Target, kinesin light chain from Bipolaris (possibly a single domain): MQQTVHAAFDGWSEEYREWEKWALLSEHKGRCWESLGQHRLAETAHRKALLLSAEILGPEHLFALASMHNLALVLNNQKKYEEAKAMNQQTLAQYKKVLGTGHPSTLTSMHNLAWVLNSQGKCKEAEEVNWQTLVLREKVLGPKHPDTLTSISNLAWVLSSQRKYKEAEVMNRQTQALRENVLGPKHLDTLTSVYYLAYSLAQQHCIGEPLRLYQRASTGYNLILGEGHPTTLACC

Starting binder, an 80-residue minibinder: MSLEELVERFMENQRAQQEEYRQESSAAVAEALRAAPDDEEGPEELHDALQNSNQTEFQFDMLDHAFESFLEEIREQAKK

This is the structural model for those sequences.
């Protein structure tokens, strides 16, 4: 069987392996270019990865959808907001078609669309998409799932972007309490909620509590940094 | 090496890279959290760091799922 499979794949399987390697390499190059601030080169690399994966595996294949997602991110980083929005909407439509509206990956695509909208200053639209995402995540994943809690936190951030700091405070208290329960009081996500609660209170000119909360977050991250410090690993 | 074995090795490599990234990302977010109270732009910079971390996790998850789907396709062709 192994010899028969090799014989049947000799020319075709080598071609597909090369195209897949090129798609993966082009995707990796895109992420590297983006990290170096070379947005135009990153865009070129992700467009190549999308073309290759769509040709080999089909335009609805998850590799092609991943490349579309990454291209939309690079377009947003170049401040090509209308093109990034259009690409995210297309990606979301394809995720709904391939995986269904309630699939976790589809919900993450909705989250990313809301982020792009908020980056454009379209805070009302971002809030609407964030509410839809939260409702679906609560239903599909449950109210205590980490992704559900992230949706609450992102909605609080969108409210802060609209200077609705009291409403953001309410949501940040909810997230902080749930994350303490689920993840513990020293978890990075819990400390992040503590920080944003402090921020919400500070923007309302509260005295004392923001400082105490900022100090708690600061103390907590020092412990995390000391326990798994990447610079210690990098010296190897 | 069969095509199935090659795909499985790519998946293992991707998962190892994801774990290394999680450690680096956790430390990067913690460093951003440490800096944020002293900078007027700190809350937005921390939010962007969290979003970048979430995007990278999503990229790894999408690739892992795509590899599993491709592996399934290979196994179905082998049954023919």
């Amino acid at each position: 069987m192994q010899q028969t499979v090799h014989a049947a794949f000799d020319g075709w399987s080598e071609e597909y392996r090369e195209w897949e390697k090129w798609a993966l390499l082009s995707e990796h190059k895109g992420r590297c270019w983006e990290s170096l601030g070379q947005h135009r080169l990153a865009e070129t690399a992700h467009r190549k990865a999308l073309l290759l994966s769509a040709e080999i595996l089909g335009p609805e294949h998850l590799f092609a959808l991943a490349s579309m997602h990454n291209l939309a991110l690079v377009l947003n980083n170049q401040k090509k907001y209308e093109e990034a929005k259009a690409m995210n909407q297309q990606t979301l439509a394809q995720y709904k078609k391939v995986l269904g509206t309630g699939h976790p990956s589809t919900l993450t695509s909705m989250h990313n669309l809301a982020w792009v909208l908020n980056s454009q200053g379209k805070c009302k639209e971002a809030e609407e998409v964030n509410w839809q995402t939260l409702v679906l995540r609560e239903k599909v994943l449950g109210p205590k799932h980490p992704d559900t809690l992230t949706s609450i936190s992102n909605l609080a951030w969108v409210l802060s972007s609209q200077r609705k700091y009291k409403e953001a405070e309410v949501m940040n208290r909810q997230t902080q309490a749930l994350r303490e329960n689920v993840l513990g009081p020293k978890h990075l996500d819990t400390l992040t909620s503590v920080y944003y609660l402090a921020y919400s209170l500070a923007q309302q000119h509260c005295i004392g509590e923001p400082l105490r909360l900022y100090q708690r977050a600061s103390t907590g991250y020092n412990l995390i940094l000391g326990e798994g410090h990447p610079t210690t690993l990098a010296c190897c | 090496m069969s095509l199935e074995e090659l795909v499985e090795r790519f998946m293992e490599n991707q998962r190892a890279q994801q774990e290394e990234y999680r450690q680096e990302s956790s430390a990067a977010v913690a460093e951003a959290l440490r800096a944020a109270p002293d900078d007027e732009e700190g809350p937005e910079e921390l939010h962007d760091a969290l979003q970048n971390s979430n995007q990278t996790e999503f990229q790894f998850d999408m690739l892992d799922h795509a590899f599993e789907s491709f592996l399934e396709e290979i196994r179905e062709q082998a049954k023919k």

The site is a long, mostly helical surface of the target. It runs from a stretch including K21, L24, R31 and F63, through polar H69, N70 and H111, to an aromatic region around W157, Y195 and Y196. The binder has two helices joined by a loop and begins without a reliable pose on the target.

Nothing here has been tested at the bench: all structures and effects on binding are a model's predictions. Each mutant is made from, and compared with, the best binder so far, called the incumbent.

## Mutant 1

What does Q51L/H65A do, replacing two polar side chains in helix 2?

Result: The pair is predicted to diminish binding and is dropped. Neither version settles on the target, so there are no contacts to explain why.

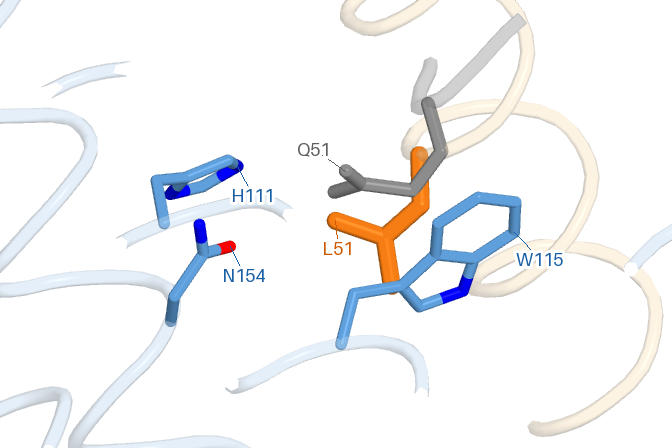
Q51L near target H111, W115 and N154, with the old side chain in gray, the new one in orange and target residues in blue. Throughout, dashed lines are the polar contacts of just the one model drawn; the text goes by what most predictions agree on, which may be fewer bonds.

## Mutant 2

How does A36I/L63A/A78W fare, with one mutation in the loop and two in helix 2?

Result: It is predicted to diminish binding. The pose remains uncertain, and the loss cannot be assigned to any one mutation.

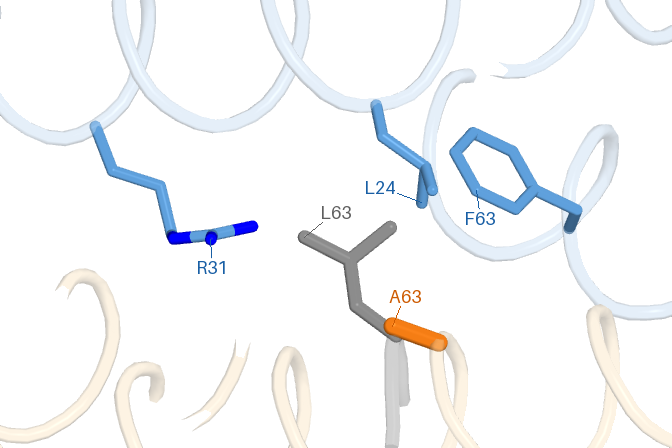
L63A with target L24, R31 and F63.

## Mutant 3

What happens with A36L alone, a larger hydrophobic residue in the loop?

Result: Predicted binding is essentially unchanged. The binder still has no definite placement, and the starting design remains the incumbent.

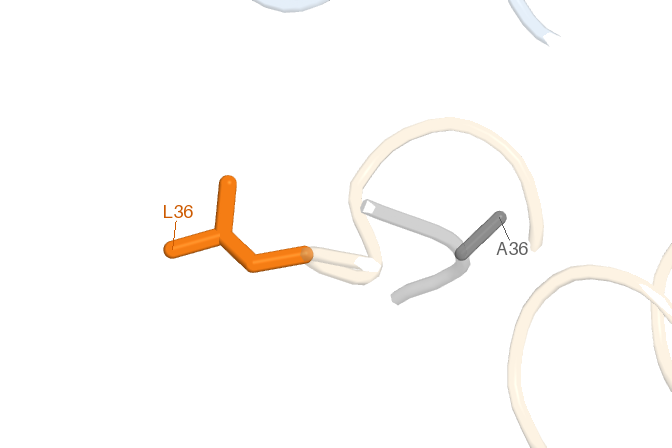
A36L, with the old binder laid onto the new pose and no target residue close enough to draw.

## Mutant 4

What is the effect of A27V/A30S in helix 1 together with H47L in helix 2?

Result: Binding is predicted to diminish, and the set is discarded. With no trustworthy pose, the cause is unknown.

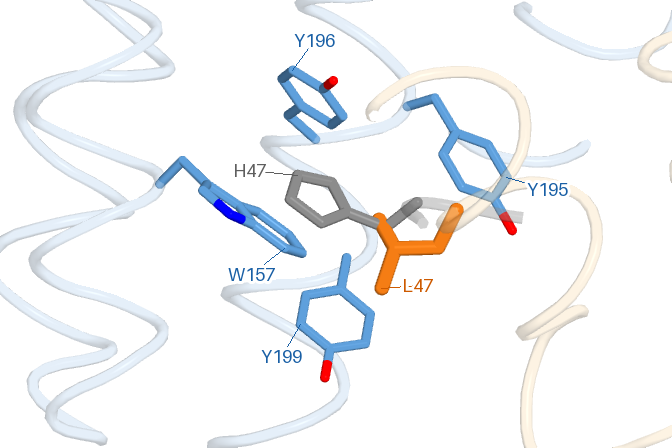
H47L near target W157, Y195, Y196 and Y199, with the old binder laid onto the new pose.

## Mutant 5

How does R34I/N54T/F67I compare, placing β-branched side chains in both helices?

Result: The model predicts about the same binding and still cannot place the binder. The incumbent stays.

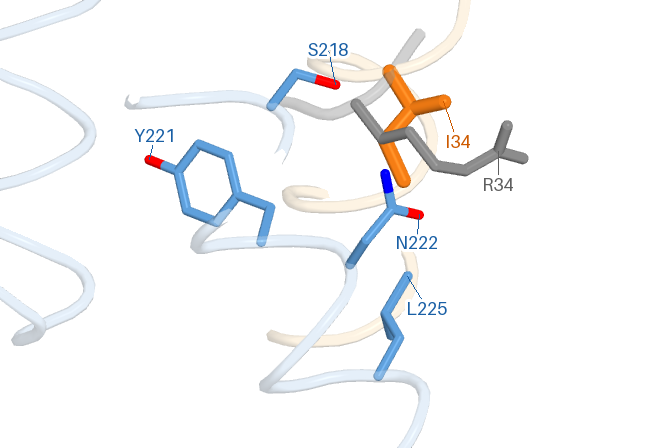
R34I with target S218, Y221, N222 and L225.

## Mutant 6

What follows from L33Y/L46I, which replaces one leucine in each helix?

Result: Little changes in predicted binding. The pose is again unresolved, and neither mutation is kept.

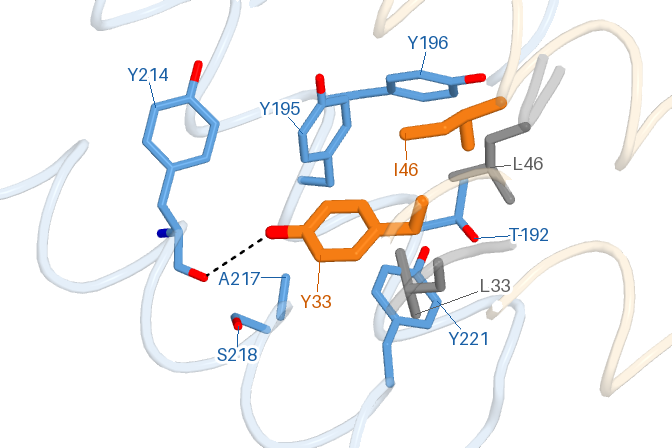
L33Y/L46I with target residues including Y195, Y196, A217 and Y221.

## Mutant 7

What does S26D/L50V do, adding a charge to helix 1 and trimming a side chain in helix 2?

Result: It is predicted to boost binding greatly and becomes the incumbent. A well-defined pose appears for the first time. Binder D26 rests against target L188, while V50 only grazes target T192 and Y196.

These modest contacts hardly account for so large a gain. The smaller valine might let helix 2 sit closer to the target, but the two mutations are never tested separately.

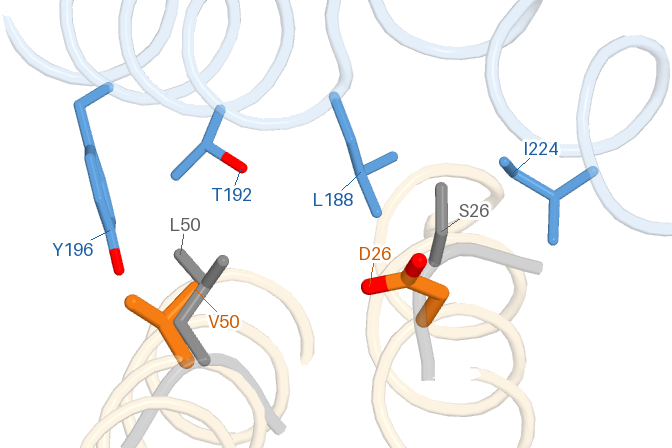
S26D/L50V with target L188, T192, Y196 and I224.

## Mutant 8

How does the incumbent respond to Y21W in helix 1 with L46I/H47M in helix 2?

Result: The combination is predicted to diminish binding and is dropped. Binder Y21 lies against target R31 and L233 and hydrogen-bonds to the backbone of C32. Tryptophan, which has no hydroxyl, loses that bond and packs against target R31, C32 and S35.

Binder I46 keeps target Y195 and Y196 but loses T192, and M47 spreads from target W157 to W115 and Y196. The pose shifts, taking binder L33 off target L191 and A217. The lost bond or the displaced leucine may contribute, though no single cause is isolated.

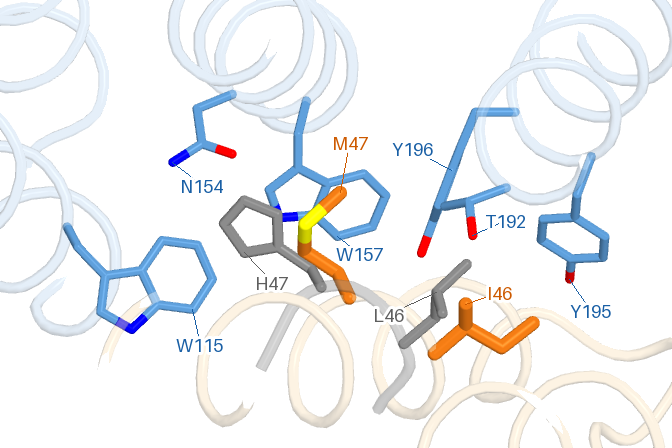
H47M/L46I with target W115, N154, W157, T192, Y195 and Y196.

## Mutant 9

What about L33I/F67I, an isoleucine in each helix?

Result: This is predicted to diminish binding sharply, and the incumbent stays. Binder L33 had nestled against target L191, Y195 and A217, and F67 against target W19. The mutant has no dependable pose at all.

Isoleucine branches nearer the backbone than leucine and lacks phenylalanine's flat ring, so either fit could suffer. L33Y and F67I appeared earlier in neutral mutants, but those had no defined interface to lose.

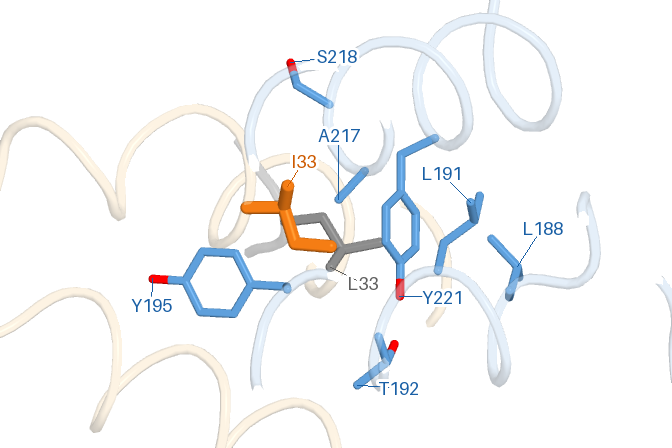
L33I with target residues including L191, Y195 and A217.

## Mutant 10

What does L63T do, putting a small polar side chain in helix 2?

Result: This single mutation is predicted to boost binding and is carried forward. Binder L63 packed against target F63, whereas T63 hydrogen-bonds to target N70. A hydroxyl plausibly suits this polar neighbor, and the alanine tried in mutant 2 offers none.

The pose also moves. Binder M1 and L3 engage target K21, and L3 reaches E20, while binder Q51 loses its bond to target H111 and F58 leaves target H69. The gain may therefore reflect the whole rearrangement.

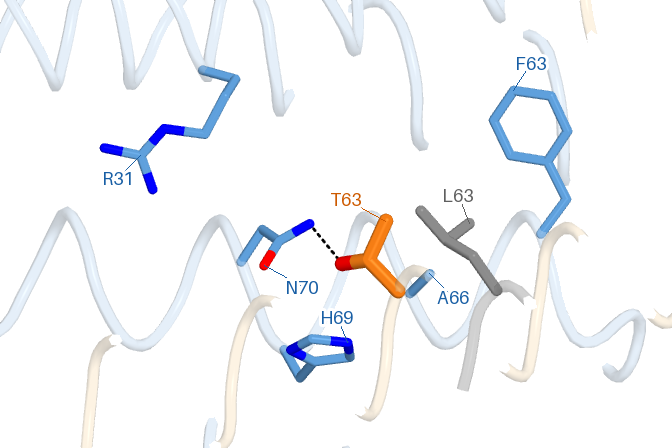
L63T with target R31, F63, A66, H69 and N70.

## Mutant 11

How does H47F/Q59F fare, with two phenylalanines in helix 2?

Result: Binding is predicted to diminish, so neither is kept. Binder F47 still packs on target W157 and adds W115 and N154, but loses histidine's hydrogen bond to W157. Binder F59 lies against target E27, R31 and N70 without glutamine's bonds to R31 and N70.

The binder shifts, and its N-terminus lets go of target E20 and K21. Large nonpolar rings seem a poor trade for polar partners here, although their separate effects are unknown.

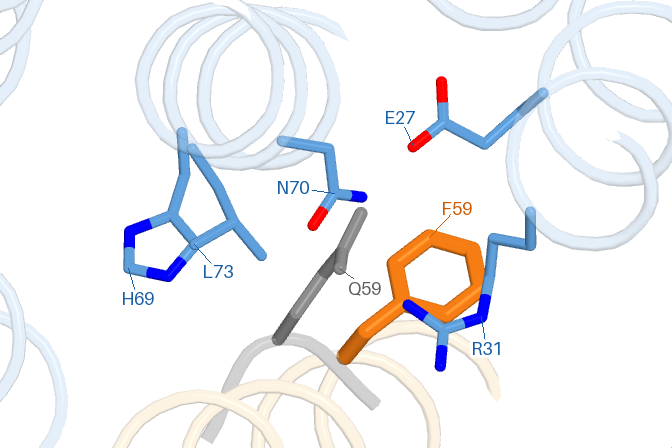
Q59F with target E27, R31, H69, N70 and L73.

## Mutant 12

What is the effect of A32L in helix 1 with M62I in helix 2?

Result: The pair is predicted to boost binding and gives a new incumbent. Binder position 32 makes no lasting target contact either way. I62 keeps methionine's contacts with target H69, Y95, S105 and T108 and adds A66. Elsewhere, binder P43 gains a backbone hydrogen bond to target Y196, while a few contacts lapse, including binder Q51's bond to target N154.

The less flexible isoleucine may fill this pocket better, but an indirect effect of L32 cannot be excluded.

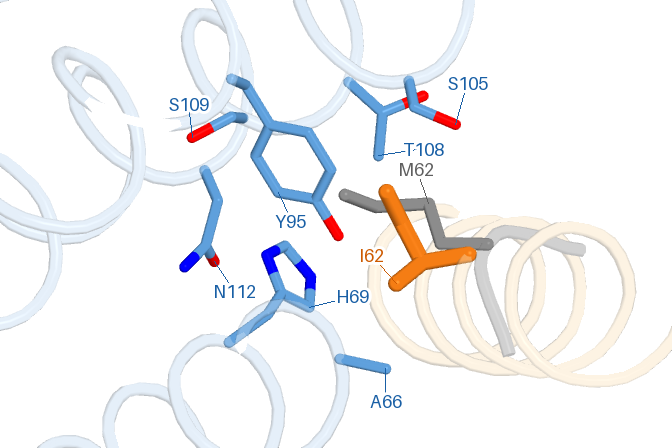
M62I with target residues including A66, H69, Y95, S105 and T108.

## Mutant 13

What happens with Q59L alone in helix 2?

Result: Leucine is predicted to diminish binding and is rejected. It touches target H69 and N70 but gives up glutamine's hydrogen bonds to R31 and N70 and its packing against R31 and L73. As in mutant 11, the pose shifts and the binder's N-terminus leaves target E20 and K21. A bulky hydrophobic group probably fits badly among these polar residues.

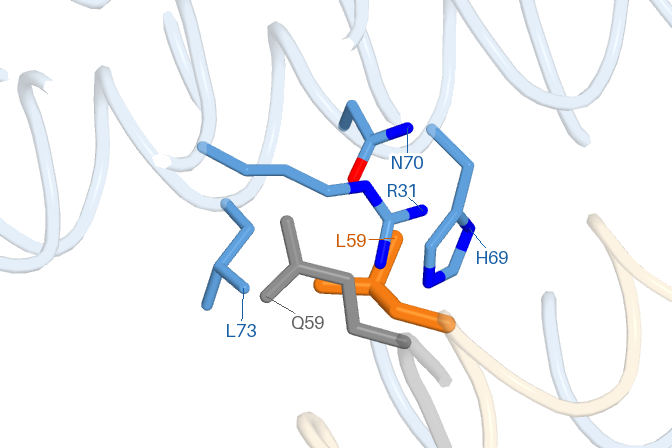
Q59L with target R31, H69, N70 and L73.

## Mutant 14

How does Q17M/A36G/Q59A compare, altering helix 1, the loop and helix 2?

Result: Together they are predicted to boost binding, and all three are kept. Binder M17, like the glutamine before it, only skims the target near C32 and S35. G36 now brushes target Y195. A59 loses the hydrogen bonds to target R31 and N70 and sits lightly beside them, H69 and L73.

Binder R34 gains a backbone bond to target S218 and Q51 regains target N154, while P43 loses its bond to target Y196. No mutation can take sole credit. Still, the bonds at binder position 59 appear dispensable in this combination, suggesting that nonpolar bulk was part of the trouble with leucine and phenylalanine.

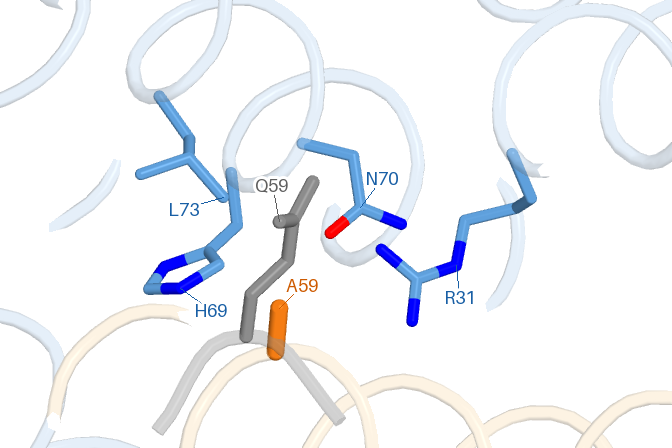
Q59A with target R31, H69, N70 and L73.

## Mutant 15

What does R34K do, exchanging positive side chains at the end of helix 1?

Result: Predicted binding holds about level, and the incumbent stays. Binder K34 only just reaches target S218, and the backbone hydrogen bond is gone, so that bond seems to matter little.

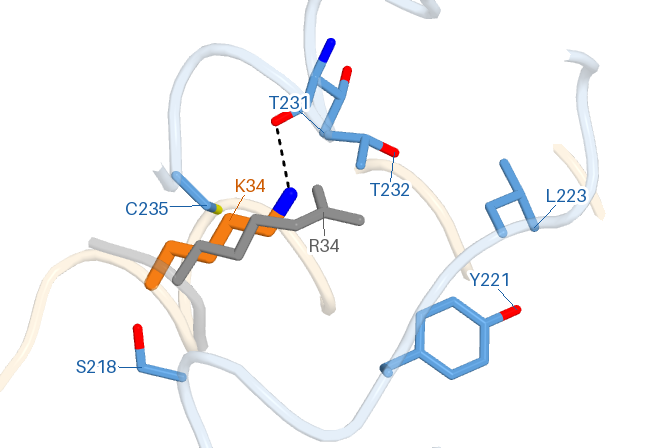
R34K with target residues including S218, Y221 and L223.

## What the target wants

The best design is mutant 14, carrying Q17M/S26D/A32L/A36G/L50V/Q59A/M62I/L63T. It has a well-defined modelled interface and is predicted to bind far better than the start.

Final binder: MSLEELVERFMENQRAMQEEYRQESDAAVAELLRAGPDDEEGPEELHDAVQNSNQTEFAFDITDHAFESFLEEIREQAKK

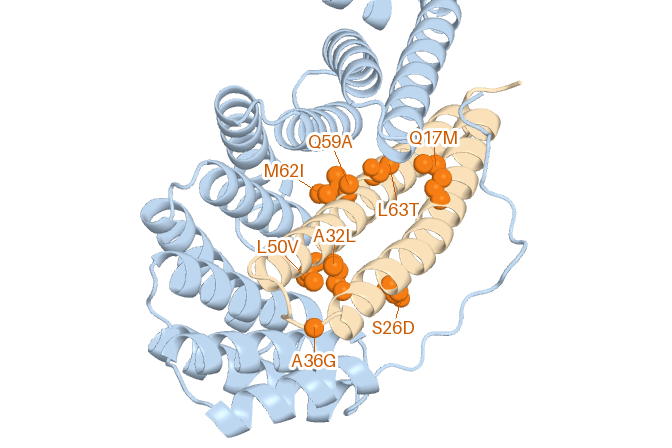
The final complex, with the target in pale blue, the binder in pale orange and side chains that differ from the start as orange spheres.

The predictions favor a binder that spans the site, with hydrophobic packing toward both ends and polar partners between. At one end, binder L33 and L46 meet target Y195, supported by neighboring L191, A217 and Y196, and binder H47 both packs against and hydrogen-bonds to target W157. D26 and the small V50, which arrived with the largest gain, are best kept together.

In the middle, the predictions favor a small hydroxyl-bearing residue at binder position 63, facing target N70. They also support a compact hydrophobe at 62, beside target A66 and Y95, and alanine or glutamine at 59. Binder Q14, Q51 and Q55 hydrogen-bond to target R31, N154 and H111, respectively. At the other end, binder F10, F67 and F70 cover the area around target L24, L57 and F63, and L3 rests on target E20 and K21. Most of these contacts are never tested individually.

The clearest thing to avoid is a bulky nonpolar residue at binder position 59. The predictions also disfavor L33I combined with F67I and, less specifically, nonpolar replacements for H47, which were tried only alongside other mutations.